Fitting a nanobody to a greasy patch on an ArsR-type helix-turn-helix domain

This site asks a binder to cover aromatic and aliphatic side chains without leaving the neighbouring lysine, glutamine and exposed backbone short of polar partners. It belongs to an HTH arsR-type domain-containing protein from unclassified Bacteroidota. None of the binders here has been made or assayed, so all structures and binding effects are predictions.

Target sequence: MKIVFELTGVNKFQNGGLNGELNGELNKGQQKVFKEIILKPGINASLISKKLNIPFSTVDKHIRVLLKLSIIERRGSKKTGGYYAI

Starting nanobody: QVQLVESGGGLVQAGGSLRLSCAASERISLNYTVGWFRQAPGKEREFVAAISLAFGTTDYADSVKGRFTISRDNNKNTISLQMNSLKPEDTAVYYCAALRVRLRPTDPDEVDHWGQGTQVTVSS

Co-folded model of the target and the binder:
């Protein structure tokens, strides 16, 4: 049983700041973006940028990480869609 | 499918301590909250403590605040509950539970995955 957990703990980055913070996978900016999506299902990147006072390009980068991790998904059209926690 | 396995239960005298552990069979997604519920004989399962995997934020039932501490280890597959200053009313089967982070952790009906439970008995 413990052996299984060691095999899944592959994300051992030596350089801080990219991961290894809270639970080891999201940095503070990514956490803030994910929290907004949880609080307001369907929120778009523009509104997140305004609410957090973070540049749109930064929000977009964080969203791409969250999508790659499969913890959020986009629903709706490309123009009027938004993001949802899975 | 994720399987949750508890360990660390047992018999302890009032005022004593126990540490429960919950091990997952595979990595649990960051969109989960993991925590503990307990069920005393003749009672409903009740919330004890939880930690969100994405945020590391913790939540505790009022009855255990200041006595119990939930934590996640560095490999992220084990959640522990340190139980100090135990009282006879803490006697219960303790269940590890996982539920989506978008849901409030206090409702047992929202739990996606349950462990098998471990007995904690506090003698007076």
């Amino acid at each position: 049983m413990k052996i299984v957990f060691e095999l899944t703990g592959v994300n051992k980055f030596q350089n801080g700041g990219l991961n290894g913070e809270l639970n080891g996978e999201l940095n503070k900016g990514q956490q803030k973006v994910f929290k907004e999506i949880i609080l307001k299902p369907g929120i778009n990147a523009s509104l997140i940028s305004k609410k957090l006072n973070i540049p749109f390009s930064t929000v977009d980068k964080h969203i791409r990480v969250l999508l790659k991790l499969s913890i959020i998904e986009r629903r709706g059209s490309k123009k009027t869609g938004g993001y949802y926690a899975i | 499918q994720v399987q949750l396995v508890e360990s660390g239960g047992g018999l302890v005298q009032a005022g004593g301590s126990l540490r429960l552990s919950c091990a997952a069979s595979e990595r649990i997604s960051l969109n989960y909250t993991v925590g503990w519920f307990r069920q005393a004989p003749g009672k409903e399962r009740e919330f004890v403590a939880a930690i969100s995997l994405a945020f590391g934020t913790t939540d505790y039932a009022d009855s255990v605040k200041g006595r119990f501490t939930i934590s996640r280890d560095n490999n992220k597959n084990t959640i522990s509950l340190q139980m100090n200053s135990l009282k006879p009313e803490d006697t219960a089967v303790y269940y590890c539970a996982a539920l989506r982070v978008r849901l409030r952790p206090t409702d047992p009906d929202e739990v996606d995955h349950w462990g098998q439970g471990t007995q904690v008995t506090v003698s007076s």

Numbering runs sequentially along each chain rather than following an antibody scheme. At the start, the binder's CDR1 puts Leu30 against target Leu26 and Ile71, while its Asn31 touches Ile71 and hydrogen-bonds to the target's Ile86 backbone. In CDR2, Ala54 rests on target Phe34, and Phe55 lies across the target helix bearing Gln31, Phe34, Lys35 and Ile38. In CDR3, Arg100 hydrogen-bonds to the Ile86 backbone and Val101 touches Phe34. Each mutant is built on, and compared with, the best design so far, called the working design.

The first mutant combines G56D and T57D in CDR2, and predicted binding is improved. Neither original residue has a lasting target contact. In a shifted pose, Asp57 forms a salt bridge with target Lys35, while Asp56 finds no steady partner. The charge pair is the likeliest explanation, though the replacements are not tested separately. Both enter the working design.

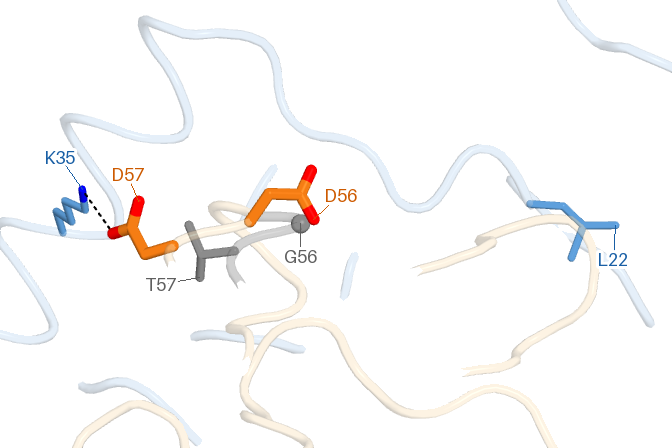
G56D and T57D with target Leu22 and Lys35, showing old side chains in gray, new ones in orange and target residues in blue. Dashes in these pictures mark polar contacts in a single prediction; some don't hold up in repeat predictions, and the text doesn't count them.

With N31S in CDR1 and V101L in CDR3, predicted binding is sharply reduced. The binder's Asn31 had supplied packing and a backbone hydrogen bond, and its Val101 sits against target Ile38 in the working design. The mutant has no reliable placement. Serine may be too short, or leucine the wrong shape, and neither is kept.

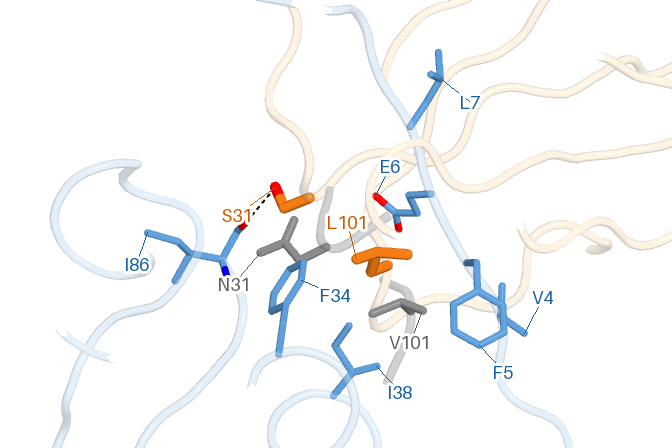
N31S and V101L with target residues including Phe34, Ile38 and Ile86.

Pairing A54S with F55T has a strongly negative predicted effect. Both binder positions had leaned on target Phe34, and now the complex cannot be modelled with confidence. Small hydroxyl-bearing side chains are probably poor substitutes for a methyl group and a ring on this oily helix face.

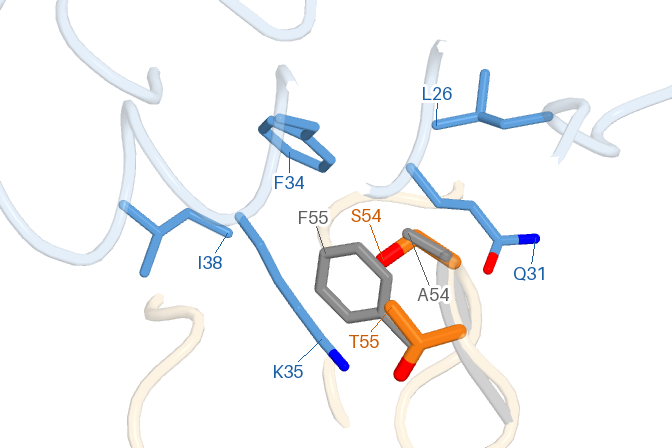
A54S and F55T, laid onto the earlier pose, with target Gln31, Phe34, Lys35 and Ile38.

A54L and F55R put longer side chains at the same positions, and predicted binding is again greatly reduced, with no dependable pose. Leucine could crowd target Phe34. Arginine gives up the ring and would bring a positive charge near target Lys35. The working design keeps Ala54 and Phe55.

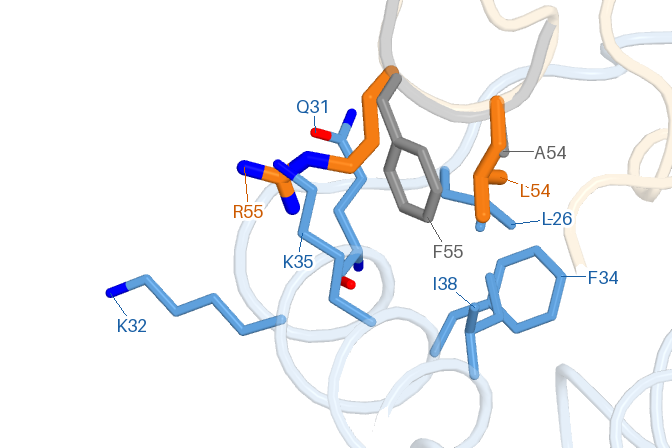
A54L and F55R, laid onto the earlier pose, with target Gln31, Phe34, Lys35 and Ile38.

For D57I with R102Y, the predicted effect is large and negative. Isoleucine cannot maintain the salt bridge to target Lys35, whereas the binder's Arg102 in CDR3 had only grazed target Ile38, Ala85 and Ile86. The mutant's placement is uncertain, so what the tyrosine does cannot be read from it. The pair is dropped.

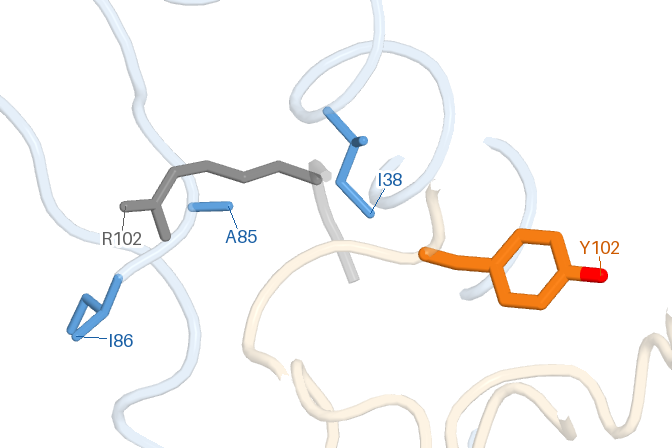
R102Y, laid onto the earlier pose, with target Ile38, Ala85 and Ile86.

S29Y and A54Y together leave predicted binding much reduced. The binder's Ser29 in CDR1 had just brushed target Ile71, and its Ala54 had sat against Phe34. No trustworthy complex emerges. A ring may not fit where a methyl group sufficed, but either tyrosine could be responsible.

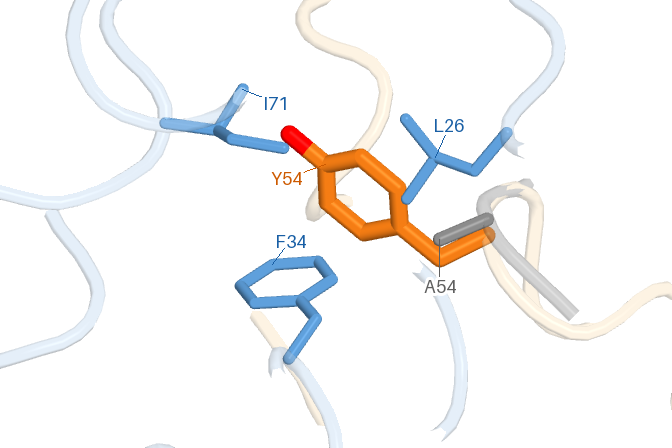
A54Y, laid onto the earlier pose, with target Leu26, Phe34 and Ile71.

The next mutant carries A54G and F55T, and its predicted binding is heavily reduced. Gly54 only skims target Leu26, Gln31 and Phe34, and Thr55 retains just Lys35 from the patch that phenylalanine covered. The binder's Asp56 gains a hydrogen bond to target Gln31 and its Asp57 now packs against Lys35, but these apparently cannot make up for the lost hydrophobic cover.

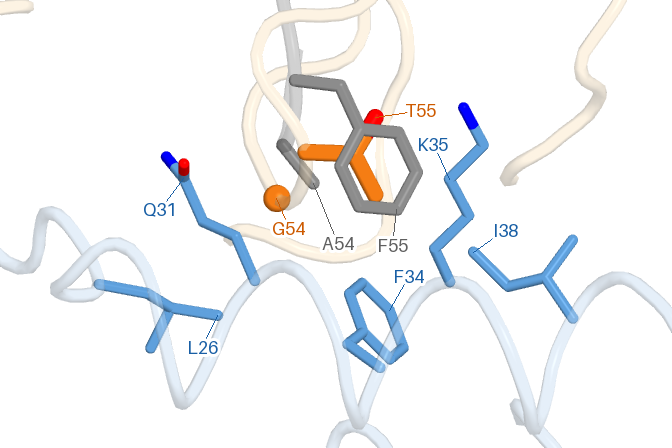
A54G and F55T with target Leu26, Gln31, Phe34, Lys35 and Ile38.

N31F plus F55W gives a strongly negative predicted effect. Phenylalanine lacks the amide with which the binder's Asn31 can bond to target backbone, and tryptophan is bulkier than the ring that lay along the target helix. With no credible pose, the lost bond and possible crowding cannot be told apart.

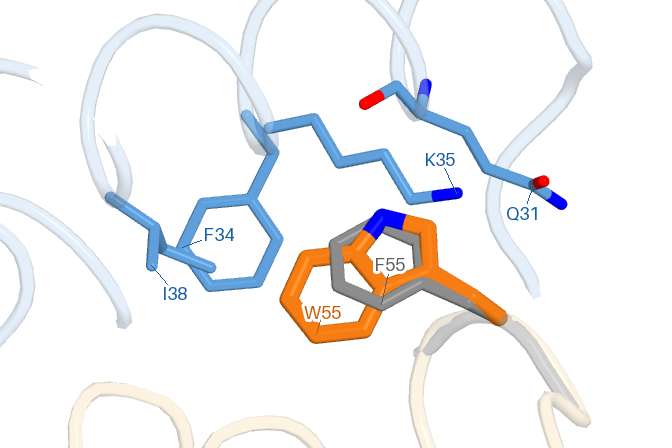
F55W, laid onto the earlier pose, with target Gln31, Phe34, Lys35 and Ile38.

Combining S29K with A54G leaves predicted binding substantially reduced. Lys29 reaches the backbone of target Ser70 with a new hydrogen bond, and in the shifted pose the binder's Arg100 settles against target Ile86. However, Gly54 loses alanine's firm contact with target Phe34, and the binder's Leu30 comes off target Gly24. The missing methyl group is a plausible cause, especially as glycine also makes a loop more flexible.

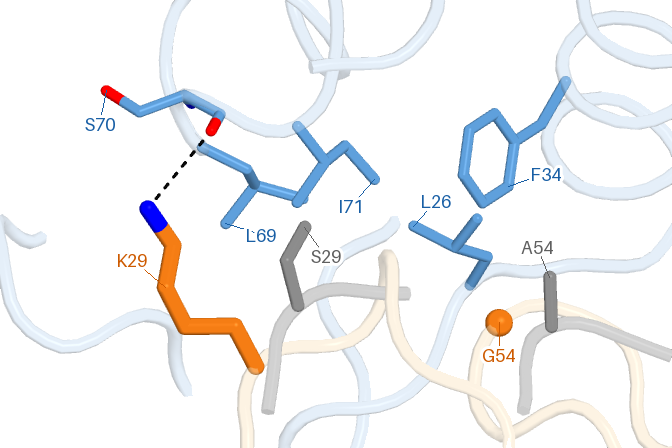
S29K and A54G with target Leu26, Phe34, Ser70 and Ile71.

With S29R and L53V, predicted binding is improved. Where serine scarcely reached target Ile71, Arg29 hydrogen-bonds to the Ser70 backbone. The pose shifts, and the binder's Arg100 again meets target Ile86. Position 53 in CDR2 has no stable target contact as leucine or valine, so any effect there is probably indirect. Lysine made the same gains, which adds to the suspicion that A54G was that mutant's problem. Both replacements join the working design.

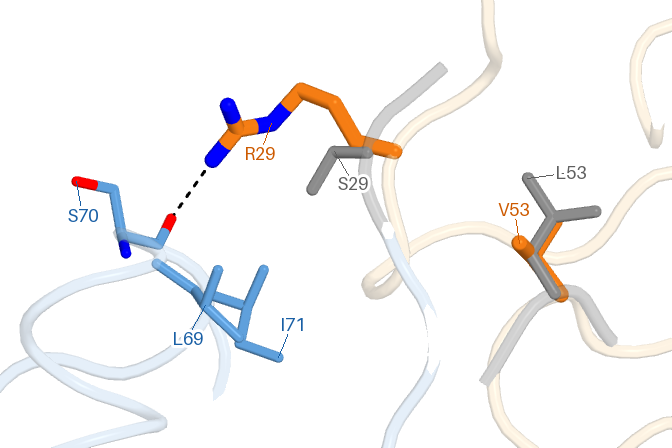
S29R and L53V with target Leu69, Ser70 and Ile71.

N31L with R102M has a markedly negative predicted effect, and the binder finds no convincing position. Its Arg102 had been only lightly touching target Ile38, so Asn31 has more to lose. Leucine is close to asparagine in size but has no side-chain group to hydrogen-bond with the target's Ile86 backbone.

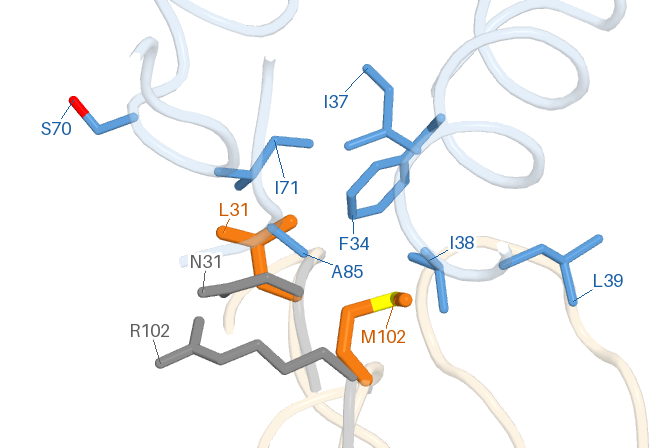
N31L and R102M, laid onto the earlier pose, with target Phe34, Ile38, Ile71 and Ala85.

When R29L accompanies N31Y, predicted binding is severely reduced. These replacements remove the CDR1 residues bonded to the backbone of target Ser70 and Ile86, and the resulting pose is unreliable. Exposed backbone probably needs polar partners at the right distance, which extra hydrophobic bulk does not provide.

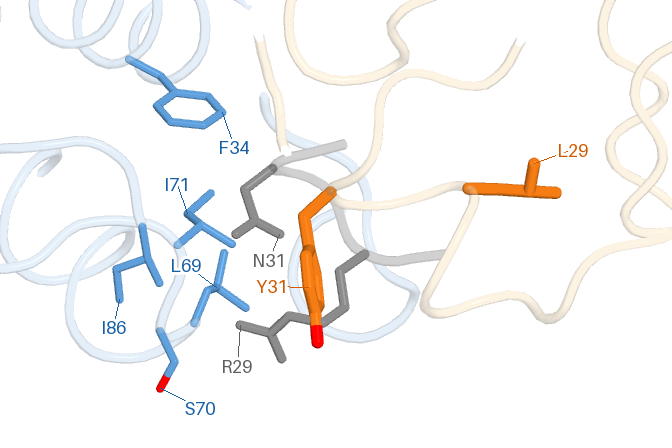
R29L and N31Y, laid onto the earlier pose, with target Ser70, Ile71 and Ile86.

The predicted effect of N31V and A54S is also strongly negative. Valine discards the amide that faced target Ile86, and serine puts a hydroxyl where a methyl group met target Phe34. Polarity thus seems mismatched at both spots, though the model is too uncertain to confirm it. The working design stays as it is.

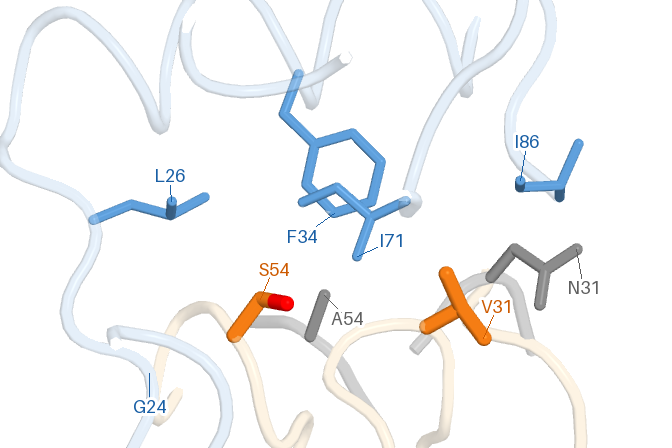
N31V and A54S with target Leu26, Phe34, Ile71 and Ile86.

Made on its own, R102Y leaves predicted binding improved. Arginine had hardly engaged target Ile38, whereas the tyrosine lies against target Ala85 and Ile86, nonpolar side chains that suit a flat ring. As the pose adjusts, the binder's Asn31 adds packing against Ile86 and its Val101 regains target Phe34, although its Arg27 loses a hydrogen bond to the target's Asn23 backbone. This suggests D57I was the trouble in the earlier pairing, with the caveat that the background has changed since. Tyr102 goes into the working design.

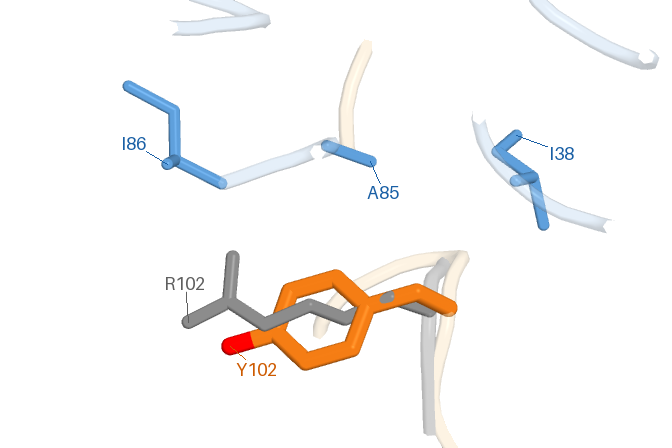
R102Y, with the old binder laid onto the new pose, beside target Ile38, Ala85 and Ile86.

After Y102F, predicted binding is essentially unchanged. Phenylalanine covers target Ala85 and Ile86 just as tyrosine does, and the binder's Arg27 recovers its bond to the target's Asn23 backbone with no clear net benefit. The ring therefore appears to matter more than the hydroxyl. The working design retains tyrosine.

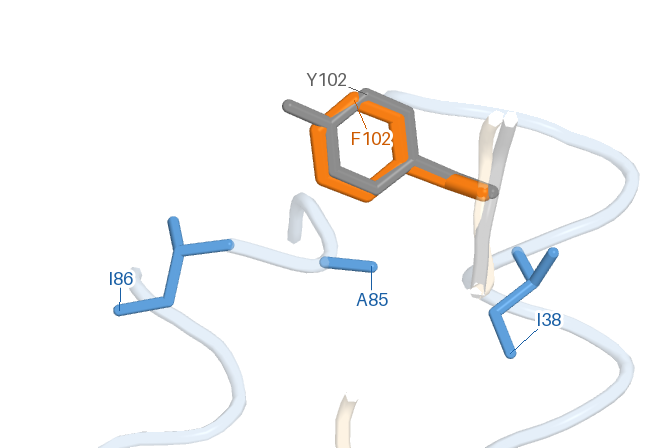
Y102F, with the old binder laid onto the new pose, beside target Ile38, Ala85 and Ile86.

A54W combined with D57I leaves predicted binding greatly reduced, and no well-defined complex results. Tryptophan would need far more room against target Phe34 than alanine does, and isoleucine again removes the charge partner of target Lys35. Neither is carried forward.

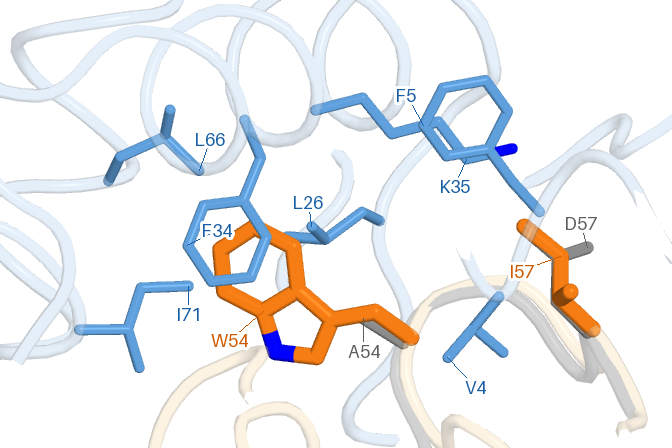
A54W and D57I, laid onto the earlier pose, with target Leu26, Phe34, Lys35 and Ile71.

The best design overall carries S29R, L53V, G56D, T57D and R102Y. Its predicted binding is much improved over the start, and its interface is modelled with confidence.

Final nanobody: QVQLVESGGGLVQAGGSLRLSCAASERIRLNYTVGWFRQAPGKEREFVAAISVAFDDTDYADSVKGRFTISRDNNKNTISLQMNSLKPEDTAVYYCAALRVYLRPTDPDEVDHWGQGTQVTVSS

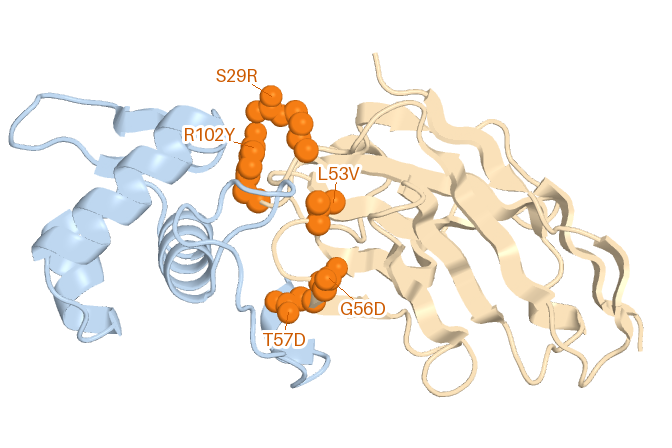
The final complex, with the target in pale blue, the binder in pale orange and side chains that differ from the start as orange spheres.

For this target, the predictions favor a closely fitted hydrophobic centre with specific polar contacts around it. The binder's Ala54, Phe55 and Val101 cover the helix around target Phe34 and Ile38, its Leu30 covers target Gly24, Leu26 and Ile71, and its Arg100 rests against target Ile86. Position 102 is best served by an aromatic ring, tyrosine or phenylalanine, over target Ala85 and Ile86. At the edges, the models favor an acid at binder position 57 facing target Lys35, a long hydrogen-bond donor such as Arg29 reaching the target's Ser70 backbone, and the amide of Asn31 at the target's Ile86 backbone.

The predictions argue against shrinking, enlarging or adding polarity to the binder's Ala54, replacing its Phe55 or Asn31, and trading its Asp57 for a hydrophobic residue. Those warnings all come from paired replacements, so each is an inference from a recurring pattern. The predicted gains come from mutants that leave the central contacts intact and give idle or loosely engaged positions a chemically matched partner.